Engineer: The target is the iron-sulfur cluster assembly protein CyaY from Betaproteobacteria: MQNPIEKIEDSEFKEFANLAIDKVEQALEKLFETTDFDVDTERQGSNVLNIKFPNNTVIVINLQTPLHELWLAAKEGGYHFRWAGTKASPLWLDTKTNEEFFTAVSRHISKQGGVNLTIN

The starting nanobody is: QVQLQESGGGSVQAGGSLRLSCVASGSIRRIFYVDWYRQAPGKQRELVAGITDDGRTYYGDFVKGRFTISRDNAKNTVYLQMDSLKPEDTAVYYCAAVIQPPSGVWQLYWGHGTQVTVSS

Here is the predicted structure of the unmutated complex.
């Protein structure tokens, strides 16, 4: 039985979405600090994070406020994650598969970077 | 080489209509989404409308049903029909898209912009 999805305002969505993107950036920074793994990250405004891997592949993560979604373009394909949480328990689920966002990002970063990254 | 080109801007009186086009050209494997943004002098760039690869459309709050985004996949063209234009809609309108060229890497592309001027 799923918890009820709590409606959020656009400003709240942007806050939670940016916290999710920040968590991805922080995990990559920590991985760089503890290994030889190095990626180039770039924010384009507040809405887009680009991750460029040493093998010249990329991941693009962006937020889309009107839909309350996080979007992920990875080598294997493009994915959309809907808000499915509460303010106390943020949650982002793939609109087609219900895969959780950090699980998916961890998998794609790990494959494209040749690393073992888990983001919680 | 991938390029985005806007067209269809110009000057109209308040209450008028314009139709903008965004043409994606070059070697394109996939388009993840196409957005329209606008930027007025002294203001931040803001989302106007967008369309996903699976055909979902979304709009900025200020649009309030006045604009309609559509797509012609055969021409790699996205249209923005703008009706009931107001002087507040005066801005440079940009298209942006996350596109995968045959090299297999996603990138964010921006057009050069087209001016829309709405007179009182």
């Amino acid at each position: 039985m799923q918890n009820p999805i709590e409606k959020i305002e656009d400003s709240e969505f942007k806050e939670f979405a940016n916290l999710a993107i920040d968590k991805v950036e922080q995990a990559l920074e920590k991985l760089f600090e503890t290994t030889d793994f190095d990626v180039d990250t770039e924010r384009q405004g507040s809405n887009v994070l680009n991750i460029k891997f040493p093998n010249n592949t990329v991941i693009v993560i962006n937020l889309q406020t009107p839909l309350h979604e996080l979007w992920l373009a990875a080598k294997e394909g493009g994915y959309h994650f809907r808000w499915a949480g509460t303010k106390a328990s943020p949650l982002w689920l793939d609109t087609k598969t219900n895969e959780e966002f950090f699980t998916a990002v961890s998998r794609h970063i790990s494959k494209q970077g040749g690393v073992n990254l888990t983001i919680n | 080489q991938v390029q985005l080109q806007e067209s269809g801007g110009g000057s109209v009186q308040a209450g008028g209509s314009l139709r903008l086009s965004c043409v994606a050209s070059g070697s394109i494997r996939r388009i993840f989404y196409v957005d329209w943004y606008r930027q007025a002098p002294g203001k931040q760039r803001e989302l106007v409308a967008g369309i996903t690869d699976d055909g979902r459309t979304y709009y900025g709050d200020f649009v309030k049903g006045r604009f309609t985004i559509s797509r012609d996949n055969a021409k790699n063209t996205v249209y923005l029909q703008m009706d009931s234009l107001k002087p507040e809609d005066t801005a440079v309108y940009y298209c942006a898209a996350v596109i995968q060229p045959p090299s297999g890497v996603w990138q964010l592309y921006w057009g050069h912009g087209t001016q829309v001027t709405v007179s009182s």

Analyst: Every structure and binding verdict here is a prediction from a modeled interface, not a measurement.

Engineer: Numbering sequentially along each chain, what does Q107R in the binder's CDR3 do?

Analyst: It scores below the starting design, which remains the incumbent. Neither glutamine nor arginine keeps a stable hold on the target, so the contacts leave the drop unexplained.

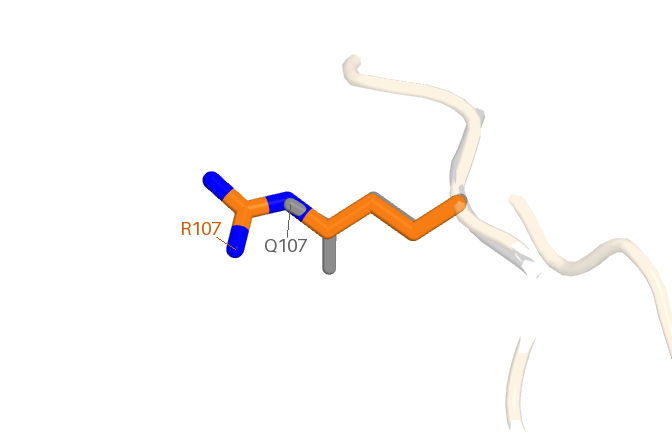
Q107R, with the old side chain gray and the new one orange; target residues, blue in these close-ups, are too distant to be drawn here. Here and below, any dashes link polar atoms that lie close in one sampled model; the text goes by what most predictions agree on, which may be fewer bonds.

Engineer: What about P102L in the same loop?

Analyst: That swap is superior by the score and is kept. Neither residue engages the target consistently. Removing proline may let the backbone settle differently, but the contacts offer no evidence.

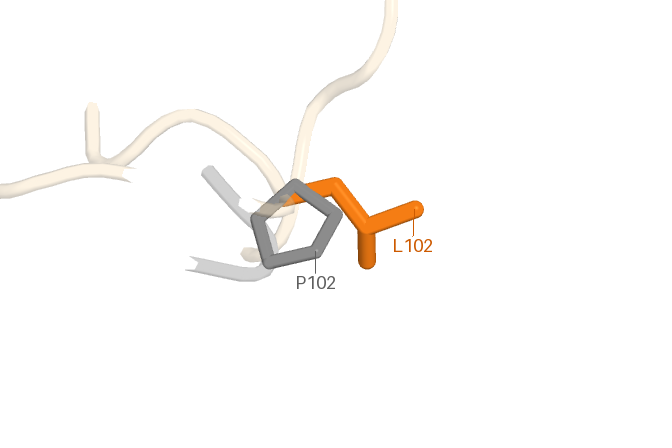
P102L, with no target residue near enough to draw.

Engineer: And V98L, also in CDR3?

Analyst: It is predicted to be beneficial and joins the incumbent. Valine only grazes the target's V60, while the longer leucine rests against it, plausibly burying more of that hydrophobic strand surface. Binder D53 also gains a hydrogen bond to target H80. The improvement comes despite binder D35 and Y58 losing hydrogen bonds to target Q64, and binder L108 losing its packing against target Q44.

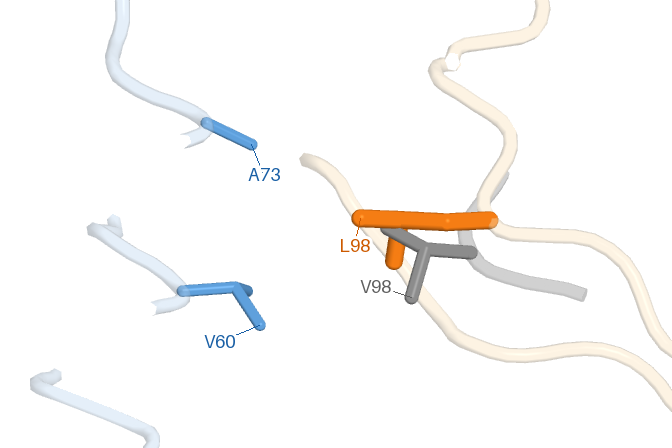
V98L with target V60 and A73.

Engineer: How does F32H/D54Q/Y58L fare, across CDR1 and CDR2?

Analyst: It scores far below the incumbent, with no reliable binding arrangement predicted. Binder F32 normally covers the target's W71, L72, A73, G78, Y79 and H80, and binder Y58 lies against Q64, P66, L67 and W71. Binder D54 only brushes target H80 and K96. Altering both aromatic contacts is a likely cause, but the swaps cannot be separated.

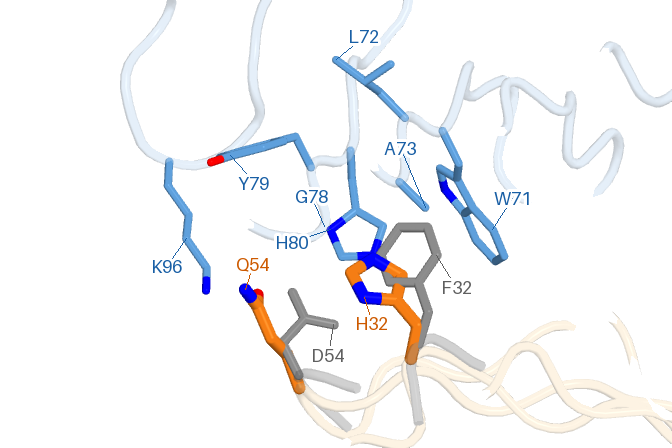
F32H/D54Q, with the variant laid onto the earlier design's pose, beside target W71, L72, A73, G78, Y79, H80 and K96.

Engineer: What happens with Y33G in CDR1?

Analyst: It is predicted to be strongly deleterious. The tyrosine leans on the target's W71, and with glycine the model cannot place the binder confidently. I infer that this incumbent needs the ring to fill that space.

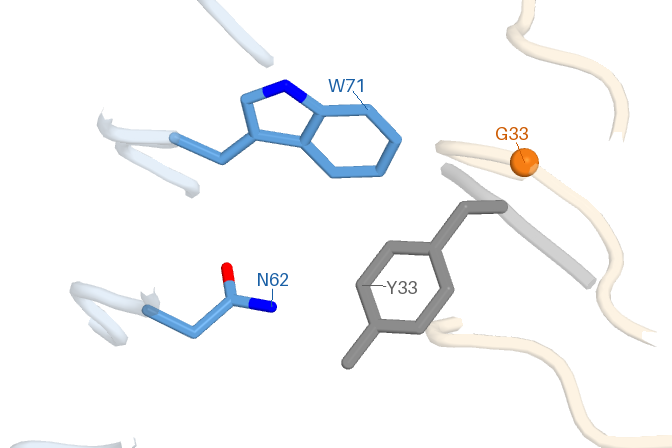
Y33G with target N62 and W71.

Engineer: And F32Y, next door?

Analyst: That is far inferior by the score, and again the placement is uncertain. Tyrosine adds only a hydroxyl, so the target patch between W71 and H80 may have no room or hydrogen-bonding partner for it.

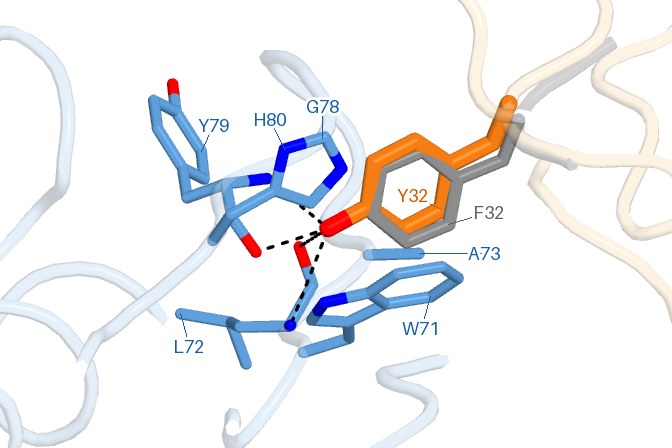
F32Y with target W71, L72, A73, G78, Y79 and H80.

Engineer: What does Y33G/P101S/Q107R give?

Analyst: A design that scores far below the incumbent. Binder position 33 loses its contact with target W71, while positions 101 and 107 have no lasting contact before or after. Binder Q100 gains a hydrogen bond to the backbone of K75 in a target loop, and binder D61 no longer sits near the like-charged target D10. Those gains apparently cannot offset the missing ring.

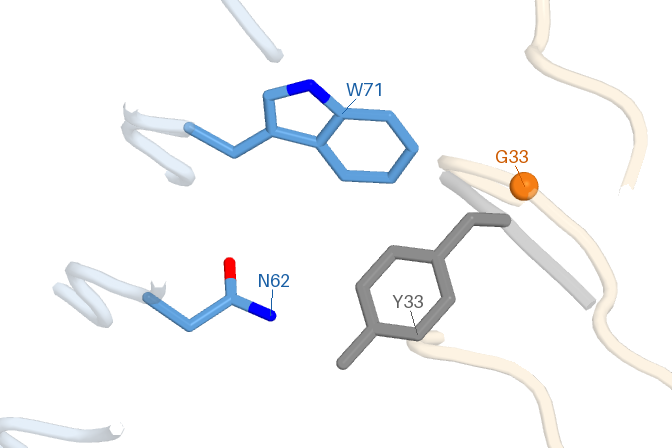
Y33G, from the combined variant, with target N62 and W71.

Engineer: And T52A/P101S/Q107R?

Analyst: This trial scores above the incumbent, so all three swaps carry forward. In CDR2, alanine keeps threonine's contact with target W71, and a small nonpolar group may suit that ring better. Binder S101 and R107 stay disengaged. Binder D54 now meets target H80, and the Q100 bond to the target's K75 backbone appears again. No swap earns individual credit, though Q107R, unfavorable alone earlier, is tolerated here.

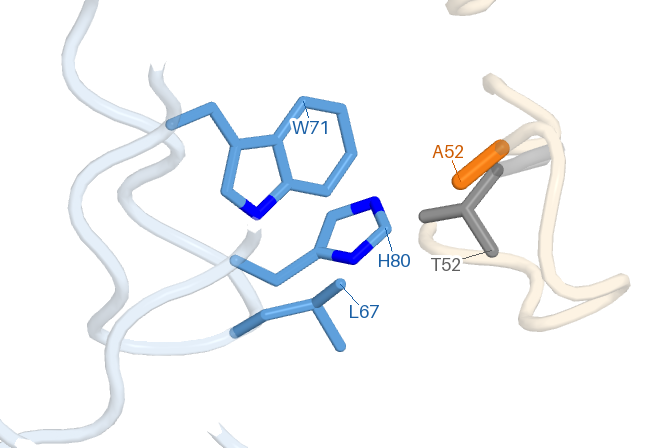
T52A with target L67, W71 and H80.

Engineer: How about R30K/Y33F/Y58V?

Analyst: The combination is predicted to be strongly deleterious, and no dependable complex emerges. In the incumbent, binder R30 hydrogen-bonds to the target backbone at K75 and E76, Y33 touches N62 and W71, and Y58 spans Q64, P66, L67 and W71. Valine is the most drastic change and could hardly cover that span, but its share of the loss is unknown.

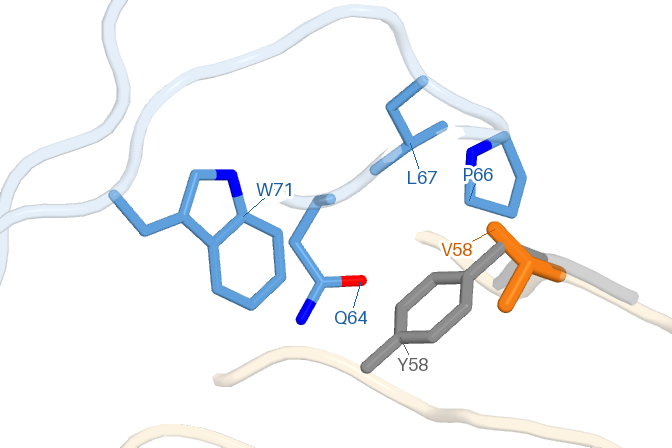
Y58V with target Q64, P66, L67 and W71.

Engineer: What does Y33G alone do on this incumbent?

Analyst: It is far inferior by the score. Tyrosine's packing against target N62 and W71 shrinks to a faint touch on W71. Binder Y58 gains a hydrogen bond to target Q64 but stops packing against Q64 and W71, and binder D54 leaves H80. The gap seems to loosen neighboring contacts.

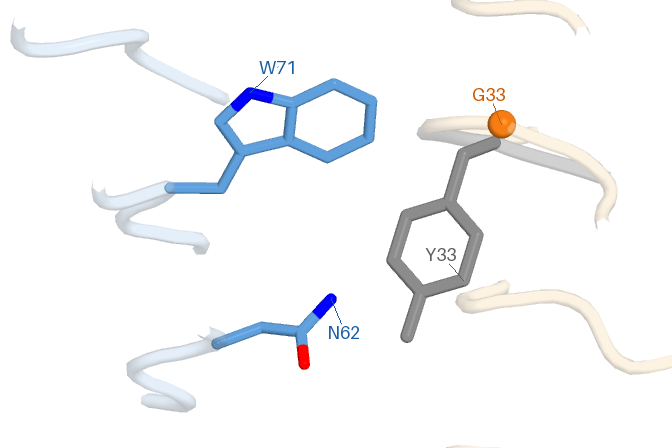
Y33G with target N62 and W71.

Engineer: And Y58N in CDR2?

Analyst: It scores far below the incumbent. Asparagine still meets the target's helical P66 and L67 but gives up Q64 and W71 on the strands. Binder D54 also loses H80, and easing the D61 repulsion with target D10 does not rescue the design. This single swap suggests that tyrosine's reach from helix to sheet matters.

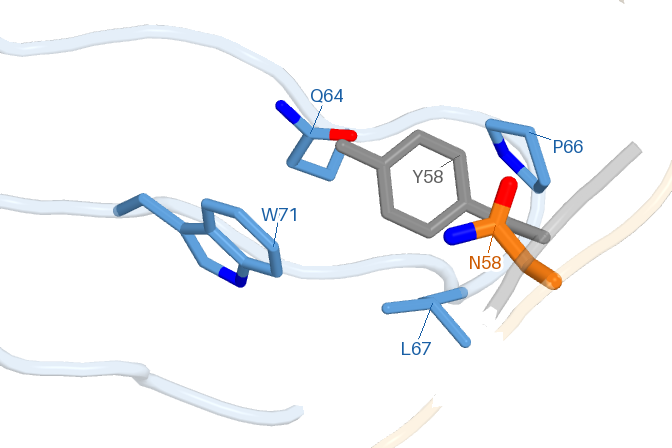
Y58N with target Q64, P66, L67 and W71.

Engineer: What comes of D35G/D54I/Y59H?

Analyst: It is predicted to be strongly deleterious, leaving the binder's position uncertain. The original contacts are modest: binder D54 rests on target H80, while D35 and Y59 skim target Q64 and P66, respectively. They do not explain so large a loss.

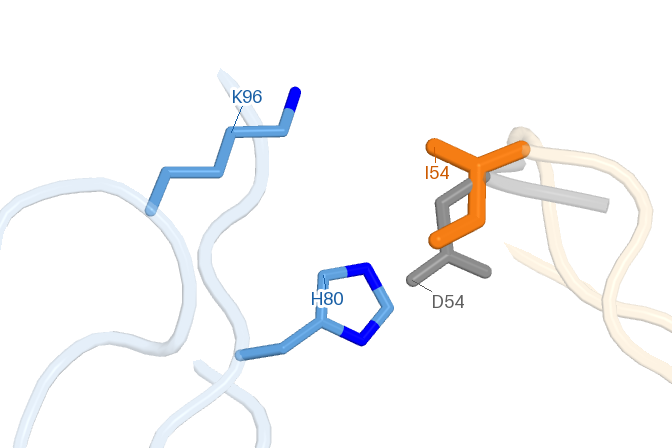
D54I with target H80 and K96.

Engineer: What about R30I/Y33G/L108Y?

Analyst: It is superior by the score and becomes the incumbent. Isoleucine gives up R30's bonds to the target backbone, and G33 only grazes target W71. In CDR3, however, L108 hardly reaches target Q44, whereas Y108 makes a backbone hydrogen bond with it and lies against V48 and N62. Binder D35, Y37 and R56 gain hydrogen bonds to target Q64, N47 and H80, respectively. The binder's F32 contact with L72, D54 contact with H80 and Q100 bond to K75 disappear.

Since Y108 covers target N62, as Y33 did, it may compensate for the glycine that is so costly elsewhere. That is an inference, as no trial isolates L108Y.

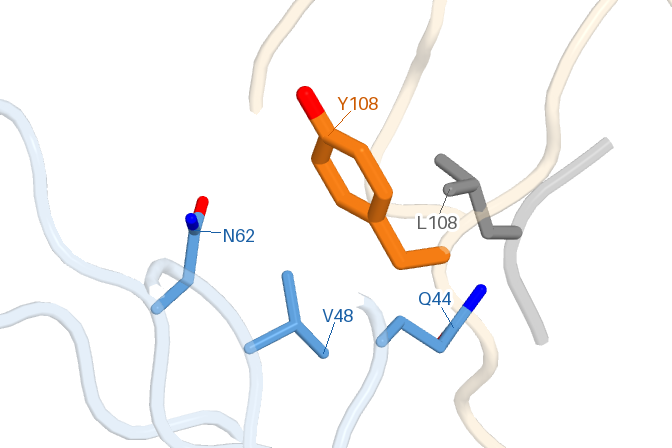
L108Y with target Q44, V48 and N62.

Engineer: How does W106R in CDR3 fare?

Analyst: It is far inferior by the score. Tryptophan lies over the target's A73 and A74 and hydrogen-bonds to the A74 backbone. Arginine holds no persistent contact, and the binder docks differently. Those small alanines probably offer a flat surface that suits a broad ring better than a flexible, charged chain.

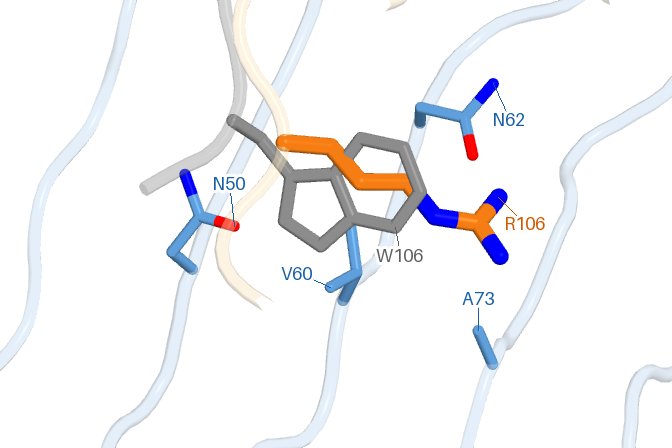
W106R, with the old binder laid onto the new pose, beside target N50, V60, N62 and A73.

Engineer: And D35E/W106K/Y108F?

Analyst: That scores far below the incumbent. The binder moves, abandoning its contacts with target Q64, A73, A74, Q44, V48 and N62. Its E35 now bonds to T86 and touches A88, K106 meets L91 and forms a salt bridge with E100, and F108 sits against G85, T86, S89 and L91. These contacts belong to another pose and do not make up for the original ones. Losing tryptophan may suffice to explain the move.

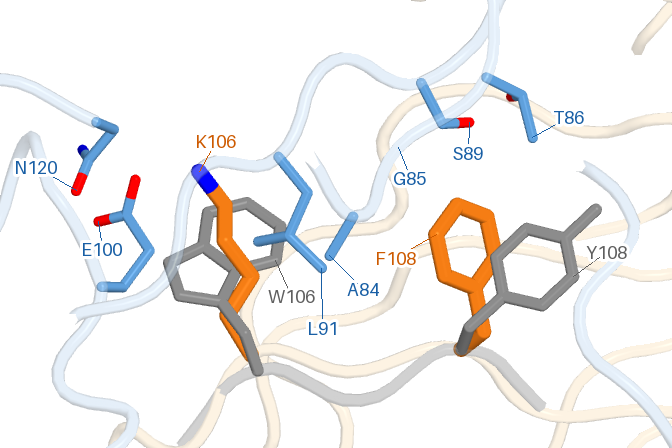
W106K/Y108F, with the old binder laid onto the new pose, beside target A84, G85, T86, S89, L91, E100 and N120.

Engineer: What does F32L do?

Analyst: It is predicted to be roughly neutral, and the incumbent keeps phenylalanine. Leucine retains target W71, G78 and H80 but loses Y79, and binder R56 loses its bond to H80. Alongside F32Y, this suggests that nonpolar character matters more than aromaticity, although the backgrounds differ.

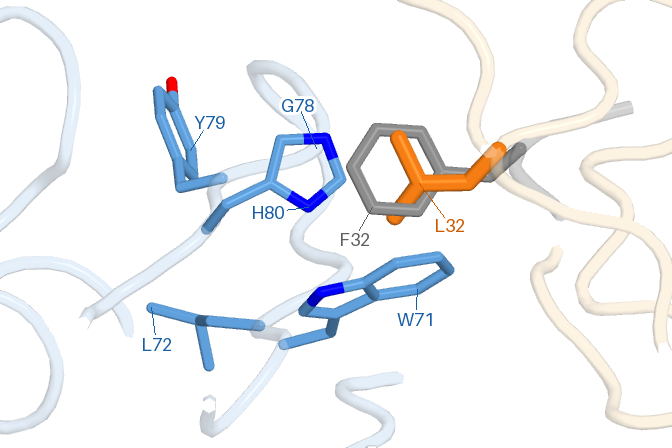
F32L with target W71, L72, G78, Y79 and H80.

Engineer: And A52V/R107L/Y108S?

Analyst: It is predicted to be strongly deleterious. Serine loses all of Y108's contacts, leucine drops R107's light touch on target V60, and valine adds H80 to alanine's W71 contact. The hydrogen bonds from binder D35, Y37 and R56 to target Q64, N47 and H80 vanish. Binder F32, Q100 and W106 gain contacts with A73, K75 and V58, without recovering the score. Losing Y108 while position 33 is glycine plausibly matters, but the other swaps may contribute.

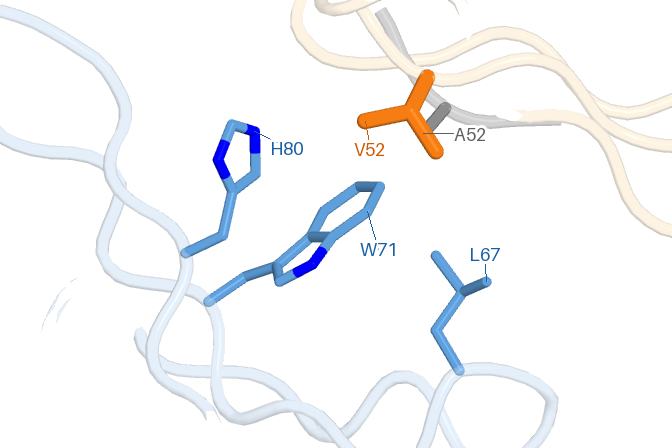
A52V with target L67, W71 and H80.

Engineer: What about D35N/Y58M/W106N?

Analyst: It scores far below the incumbent, with no trustworthy docking. The swaps alter both binder residues that hydrogen-bond to target Q64, and remove the rings covering P66, L67, W71, A73 and A74. That fits the single-swap losses at binder positions 58 and 106, but says little about D35N.

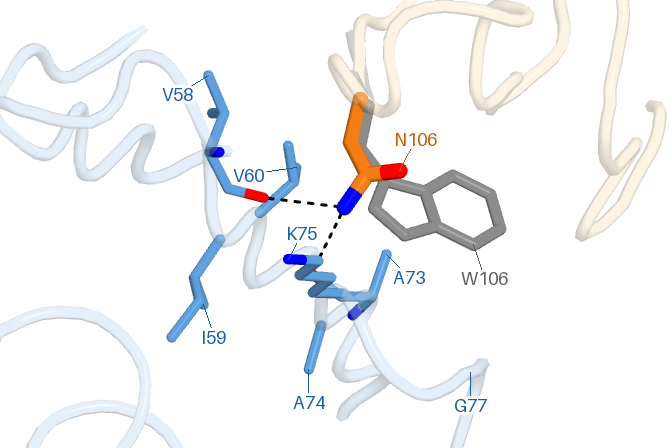
W106N with target V58, I59, V60, A73, A74, K75 and G77.

Engineer: Which design is best overall?

Analyst: The incumbent carrying R30I/Y33G/T52A/V98L/P101S/P102L/Q107R/L108Y scores far above the start and has a confidently predicted interface. Its sequence is: QVQLQESGGGSVQAGGSLRLSCVASGSIRIIFGVDWYRQAPGKQRELVAGIADDGRTYYGDFVKGRFTISRDNAKNTVYLQMDSLKPEDTAVYYCAALIQSLSGVWRYYWGHGTQVTVSS

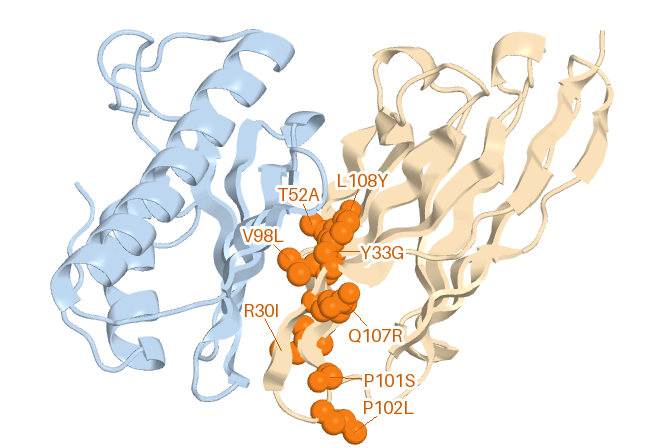
The final complex, with the target pale blue, the binder pale orange and side chains that differ from the start as orange spheres.

Engineer: So what does this target want from a binder?

Analyst: The predictions favor broad coverage of its exposed strands. That means a nonpolar phenylalanine or leucine at binder position 32 against target W71, G78 and H80, tyrosine at 58 linking Q64 and W71 to P66 and L67, and tryptophan at 106 over A73 and A74. Leucine at 98 is favored against target V60. The best design also has a small alanine at 52 beside W71 and tyrosine at 108 over V48 and N62, though neither is tested alone.

Polar contacts accompany that packing: binder D35 with target Q64, Y37 with N47, D53 with H80, and R56 with H80 and, through a salt bridge, E69.

The predictions disfavor a hydroxyl on the ring at binder position 32 and every replacement tried for Y58 or W106. They also disfavor glycine at 33, except in combination with I30 and Y108, so a swap must be judged in its context.